The target was a ComF family protein from Lactobacillus selangorensis. Its site was a mostly helical surface with adjoining loops, made up of hydrophobic, polar and charged residues.

Target sequence: MQIACPGCCRPKTAHLCDECQRWQHLYPQEHFRHTALFHFNPAMSTYFQNYKTHGDYRLRRLFECNLKHYFETVTDDCLFVPIPTDAKHAERRGFDPVQGIYGEVVSLTPLLNKKTTAMAQAAKSRAGRLASPQFFEWSAATAVPASKRILLLDDVYTTGRTLFHARACLRQAGYQGRIDSFSVAR

Starting design, a 68-residue minibinder: MSHRRIVEEFRRRLARAARTMDASELFAEFIRLALEFLRQGEDLTRSVLTQLQEIFQEYLEKLRQGRR

The predicted pose of the binder on its target:
């Protein structure tokens, strides 16, 4: 029997977990579901240290078969939207980690750019008096029809902050359809 | 040298691990072995990764069915 949080698939929780309850309080009109393929453990930490921190691009494919198998079950008309890394990190590392993991698995539709550290700090200063600073900005030329579900793709889910910033950015840009999310690990 | 040798060695090691490890531990061993092969200079091409993943799924399924 599988017992997991209906919001984020946190294991061993039959009801909406405390983190998801806080997100629901902040976003009372949102319906959200995050799915993760694996539990985050020391081996997964070692993987991400080698892949992201040390920049070993060869590791991008380690979960390719598991991901392809999962995404074969995703049969609805949805857009696979990658969570971006900022341009400085991508340049320094030599690749975007999320695009590396998912790019040969599904057809990615980039709709978001991550604000740079300077842009994020500037926005934080202004928004700190009014609202929480936003991590992302809309970067697509055309609107997405509400009939297409958006599935946000990330590498690791911890508290959901990144994904809720991305969700808020999509709503600010006018998208009114369903938004769910997926990561390799949680 | 050949990817067949890599795949055969991986199968042998994963089969041994599966006798004593649960599914979560077996997944951790899969990652550790893949990283070990990379450190030895082996290239984990798409073809090799496909075969390694098929072996991993085979043993994961055996654990779910209660086999050793």
């Amino acid at each position: 029997m599988q017992i997991a949080c209906p919001g984020c698939c946190r294991p061993k929780t039959a009801h909406l977990c405390d983190e998801c309850q806080r997100w629901q309080h902040l976003y009372p009109q949102e319906h959200f579901r995050h799915t993760a393929l694996f539990h985050f453990n020391p081996a997964m930490s070692t993987y991400f240290q080698n892949y992201k921190t040390h920049g070993d691009y060869r590791l991008r494919r380690l979960f390719e078969c598991n991901l392809k198998h999962y995404f074969e079950t995703v049969t609805d008309d949805c857009l696979f939207v990658p969570i971006p890394t900022d341009a400085k990190h991508a340049e320094r590392r030599g690749f975007d980690p999320v695009q590396g993991i998912y790019g040969e698995v599904v057809s990615l539709t980039p709709l978001l750019n991550k604000k740079t550290t300077a842009m994020a700090q500037a926005a934080k200063s202004r928004a700190g008096r009014l609202a929480s600073p936003q991590f992302f900005e809309w970067s697509a030329a055309t609107a997405v029809p509400a009939s297409k579900r958006i599935l946000l793709l990330d590498d690791v889910y911890t508290t959901g902050r990144t994904l809720f910033h991305a969700r808020a950015c999509l709503r600010q840009a006018g998208y009114q359809g369903r938004i769910d999310s997926f990561s390799v690990a949680r | 040298m050949s990817h067949r040798r890599i795949v055969e060695e991986f199968r042998r090691r994963l089969a041994r691990a599966a006798r004593t490890m649960d599914a979560s531990e077996l997944f951790a061993e899969f990652i550790r072995l893949a990283l070990e092969f990379l450190r030895q200079g082996e290239d984990l091409t798409r073809s090799v990764l496909t075969q390694l993943q098929e072996i991993f799924q085979e043993y994961l399924e055996k654990l779910r069915q209660g086999r050793r």

All structures and effects on binding described here came from computation, and none was measured. Each candidate was made by changing the best binder so far, the incumbent, and was then compared with it. The starting design could not be placed on the target with confidence.

Candidate 1 combined F to V at position 27, F to K at position 30, I to K at position 31 and L to K at position 35, and was predicted to bind worse. It too lacked a reliable pose, so contacts could not explain the result, although three lysines may have deprived binder helix 2 of useful hydrophobic surface.

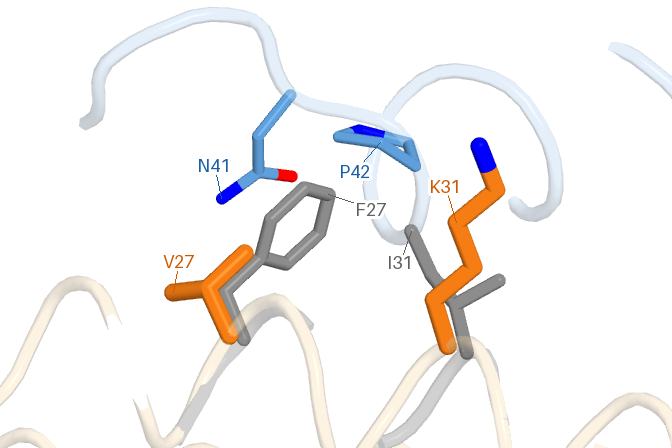
F to V at position 27 and I to K at position 31 near target N41 and P42, with the old binder laid onto the new pose (old side chains gray, new ones orange, target residues blue). Only one of the repeated predictions is pictured each time, with dashes for its possible hydrogen bonds; the text follows the consensus of the predictions, so the two can differ.

Candidate 2, F to L at position 27 with Y to Q at position 59, was predicted to boost binding greatly. A credible pose emerged, with binder L27 in helix 2 resting against target F38 and M44, while binder Q59 in helix 3 made no consistent contact. Leucine plausibly suited this hydrophobic patch, but neither change was tested alone. Both were carried forward.

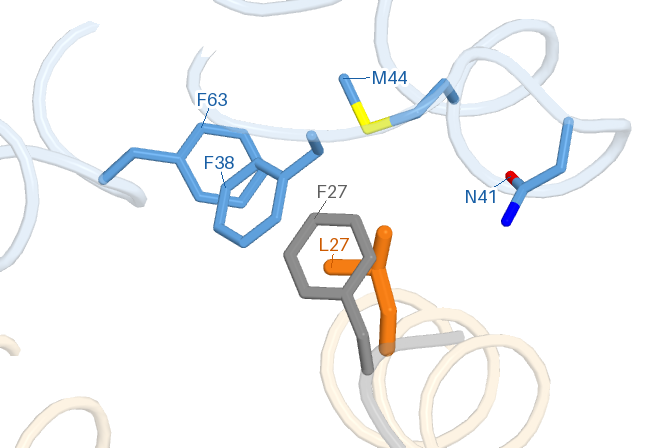
F to L at position 27, with target F38, N41, M44 and F63.

E to K at position 54, candidate 3, left predicted binding essentially unchanged and was not adopted. Either side chain on helix 3 only grazed target C65, suggesting that charge mattered little there.

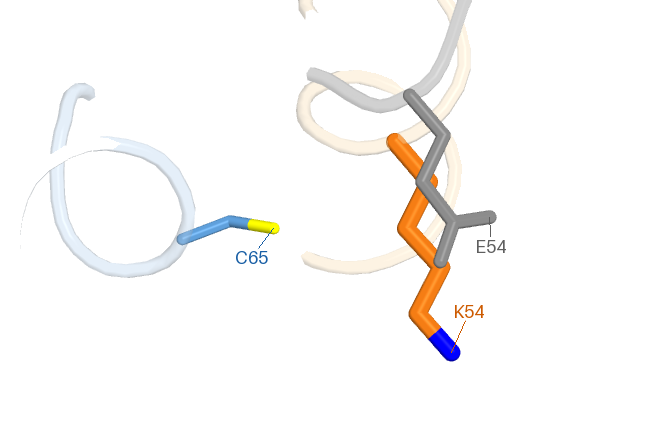
E to K at position 54, beside target C65.

Candidate 4, F to K at position 56, was computed to be highly unfavorable. Binder F56 in helix 3 had lain against target F38, and with lysine the pose became uncertain. A charged group was probably a poor partner for that aromatic ring.

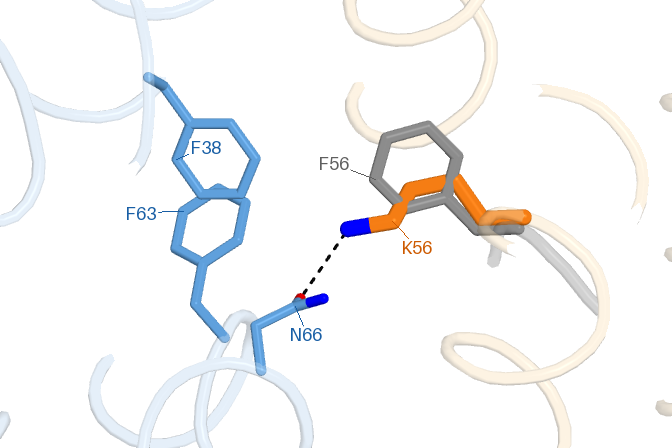
F to K at position 56, with target F38, F63 and N66.

With L to M at position 38 and F to L at position 56, candidate 5 was predicted to bind about as well as the incumbent, which stayed in place. Methionine in helix 2 preserved the packing against target R58 and L59. Binder L56 gave up target F38 and merely brushed target N66, and binder I31 lost target Y47. These hydrophobic replacements nevertheless appeared tolerable together.

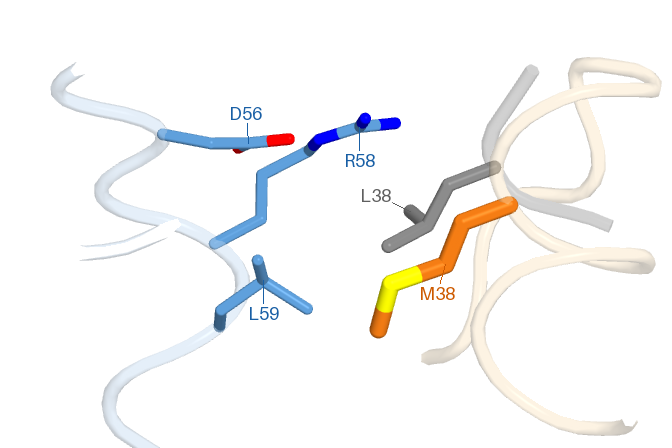
L to M at position 38, with target D56, R58 and L59.

Candidate 6, A to L at position 28, was predicted to diminish binding sharply. On helix 2, alanine had scarcely reached target A43. Leucine pressed against it, but the hydrogen bond from binder S24 to target N41 disappeared. The larger side chain may have crowded a close approach between the proteins.

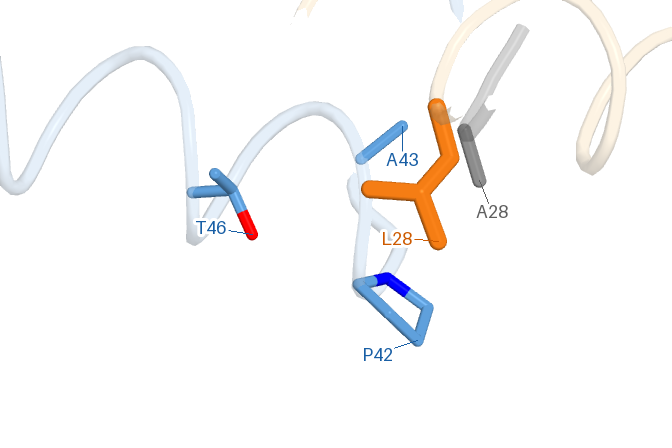
A to L at position 28, with target P42, A43 and T46.

For candidate 7, Q to V at position 53, the prediction was much worse binding. From helix 3, glutamine had hydrogen-bonded to the backbone of target R61, L62, E64, C65 and N66 while packing against target L62, F63 and C65. Valine's side chain cannot form such bonds, which probably explained why no dependable pose remained.

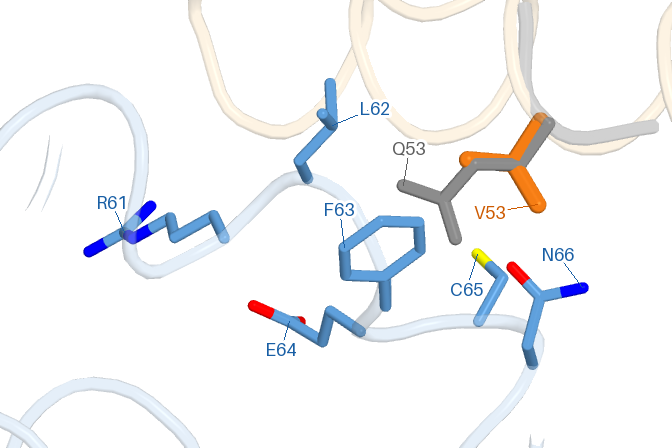
Q to V at position 53, with target R61 through N66.

Candidate 8 paired R to E at position 46 with Q to H at position 57, and was predicted to bind far better. Binder R46 had formed salt bridges with target E64 and E104 but sat near the like charges of target R61 and K68. Glutamate instead made a salt bridge with target R61. Further along helix 3, histidine exchanged a hydrogen bond to target N66 for packing against target C65 and H69. Binder E54 also settled against target C65, while binder Q53 lost some contacts. Relief of repulsion and added packing may both have contributed, and this candidate became the incumbent.

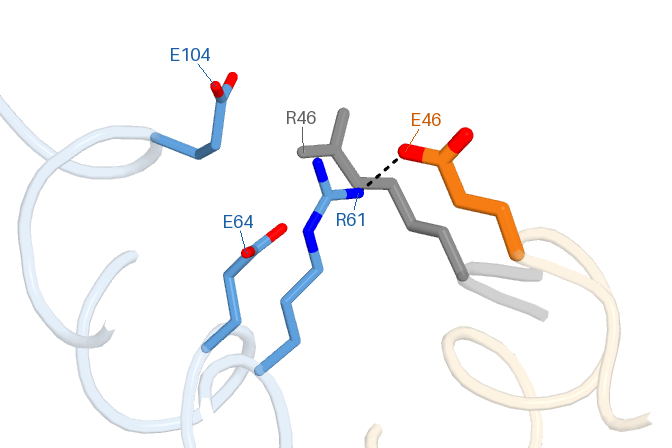
R to E at position 46, with target R61, E64 and E104.

In candidate 9, L to R at position 27 and A to I at position 34 were together computed to be strongly unfavorable. Binder L27 had nestled among target F38, M44 and F63, and binder A34 had lightly touched target L62. Afterward the binder could not be reliably placed. A charge in the hydrophobic patch, extra bulk at position 34, or both could have been responsible.

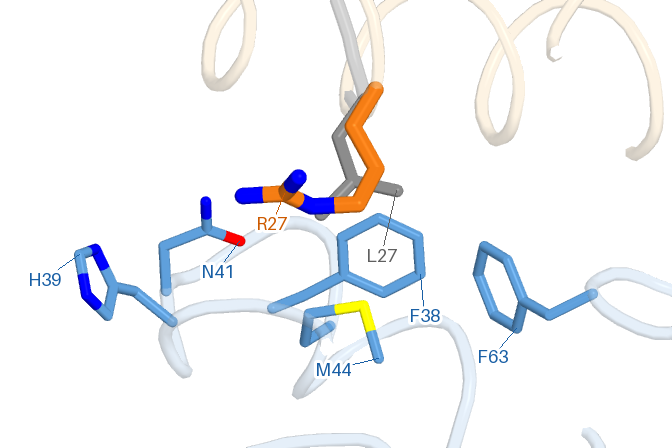
L to R at position 27, with target F38, H39, N41, M44 and F63.

Candidate 10, F to Y at position 56, was predicted to bind much worse. Tyrosine kept the contact with target N66 but lost target F38. Alongside the lysine and leucine results, this suggested a preference for a fully nonpolar side chain, since leucine had also lost that contact without an evident penalty.

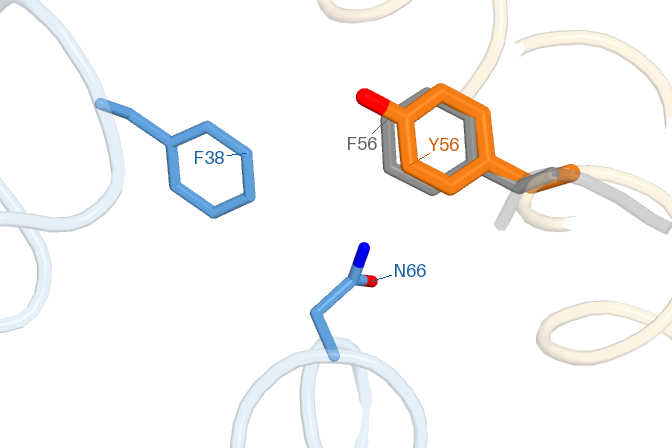
F to Y at position 56, with target F38 and N66.

Q to N at position 53, candidate 11, was predicted to boost binding and was retained. Asparagine kept the hydrogen bonds to the backbone of target E64 and C65, dropped that to target R61, and added bonds to target L62 and N66 and packing against target F63. Binder E46 also gained a salt bridge with target R60, and binder E46 and L49 met target R58. The shorter amide may have let helix 3 sit closer.

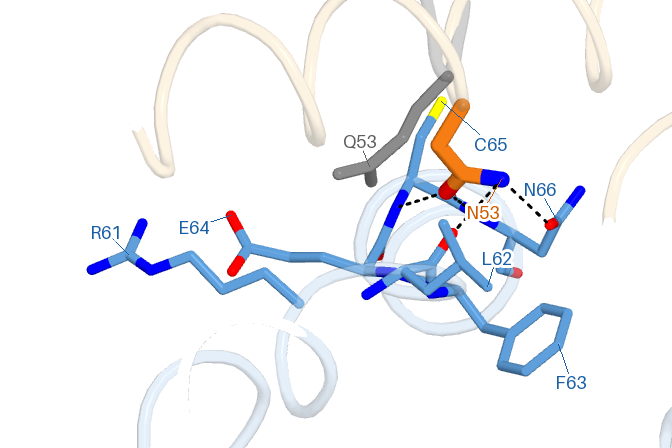
Q to N at position 53, with target R61 through N66.

Candidate 12 carried S to Q at position 24, I to Y at position 31, N to S at position 53 and E to M at position 54, a set computed to be unfavorable. Binder Q24 gained a hydrogen bond to the backbone of target H39, and binder M54 stayed against target C65. Tyrosine left isoleucine's partners, target A43, M44 and F63, for target T46, Y47, N50 and L62. Binder S53 made fewer contacts than asparagine, and binder L35 and L38 lost target L59. Disturbed packing along helix 2 was a possible cause, but no change was isolated.

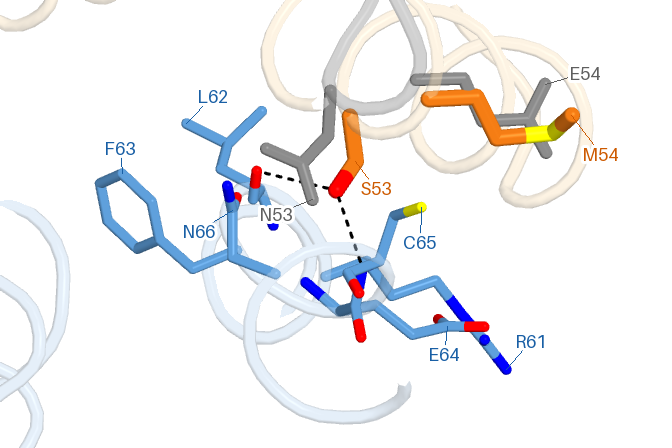
N to S at position 53 and E to M at position 54, with target R61 through N66.

Candidate 13 carried A to S at position 28, F to H at position 30, T to L at position 50 and N to S at position 53, and was predicted to bind better. Binder S28 hydrogen-bonded to target N41, which alanine had only skimmed. Binder H30 kept phenylalanine's packing against target L62 and F63 and added a bond to the backbone of the former. Binder L50 lay along target R61 and E64, which threonine had hardly reached. Of asparagine's hydrogen bonds, binder S53 kept only that to the backbone of target C65, so gains elsewhere may have compensated. All four changes entered the incumbent.

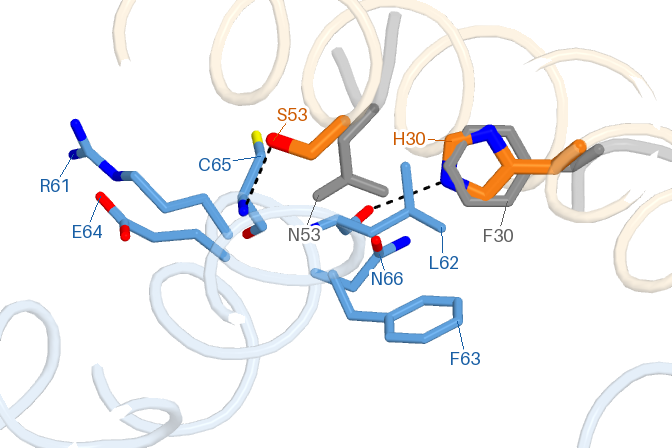
N to S at position 53 and F to H at position 30, with target R61 through N66.

Candidate 14, S to H at position 28 with S to F at position 53, was predicted to diminish binding greatly. Histidine traded the hydrogen bond to target N41 for packing against target A43. Phenylalanine leaned on target R61 and L62 without bonding to the backbone, and binder H30 lost its hydrogen bond too. Either larger side chain may have exceeded the space available.

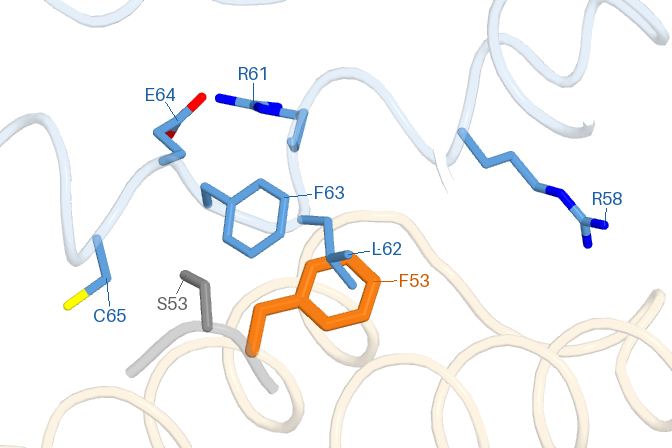
S to F at position 53, with target R58 and R61 through C65.

Candidate 15 combined L to M at position 27, I to F at position 31, L to T at position 38 and E to D at position 54, and was computed to be very unfavorable. Binder M27 lost target F63, binder F31 shifted from target A43, M44 and F63 toward target T46 and L62, and binder T38 lost target L59. Binder D54 remained against target C65. Poorer hydrophobic packing probably outweighed the backbone bonds gained by binder S53.

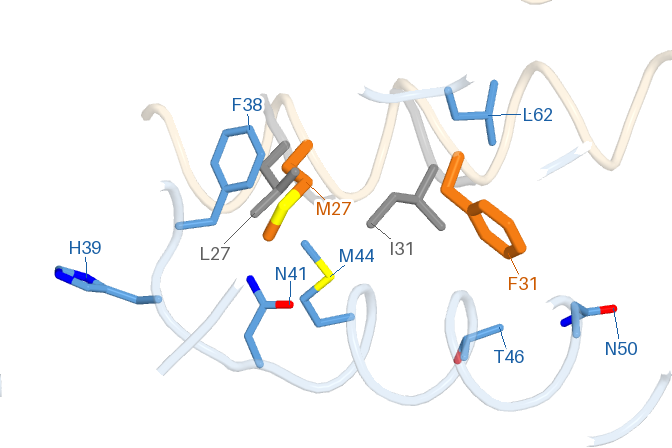
I to F at position 31 and L to M at position 27, with target F38, M44, T46, L62 and nearby residues.

The best design overall was candidate 13, which had a confidently modelled interface and was predicted to bind far better than the start. Its sequence: MSHRRIVEEFRRRLARAARTMDASELLSEHIRLALEFLRQGEDLTESVLLQLSEIFHEQLEKLRQGRR

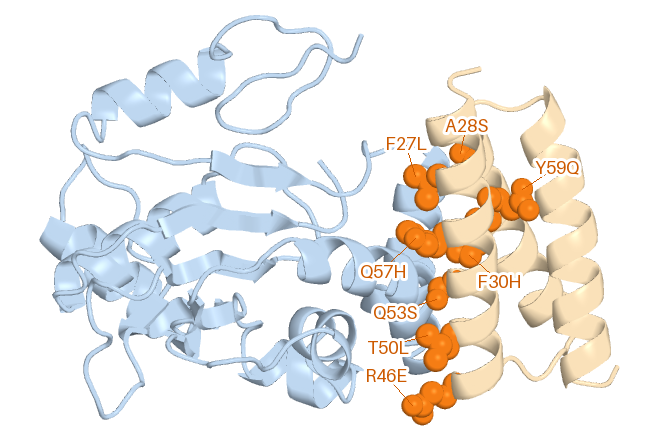
The final complex, with the target pale blue, the binder pale orange and side chains that differ from the start as orange spheres.

The predictions favored a binder that covered target F38, M44, L59, L62 and F63 with hydrophobic side chains, supplied by binder L27, I31, A34, L35, L38 and F56. They also favored a short polar residue at position 53, asparagine or serine, to bond with the target backbone around C65. Binder E46 facing target R60 and R61, H57 against target C65 and H69, and binder S28, H30 and L50 were supported only as parts of combined changes. The choices to avoid were bulk at position 28, valine or phenylalanine at position 53, lysine or tyrosine at position 56 and, less certainly, positive charge on the hydrophobic face of helix 2 or an aromatic ring at position 31.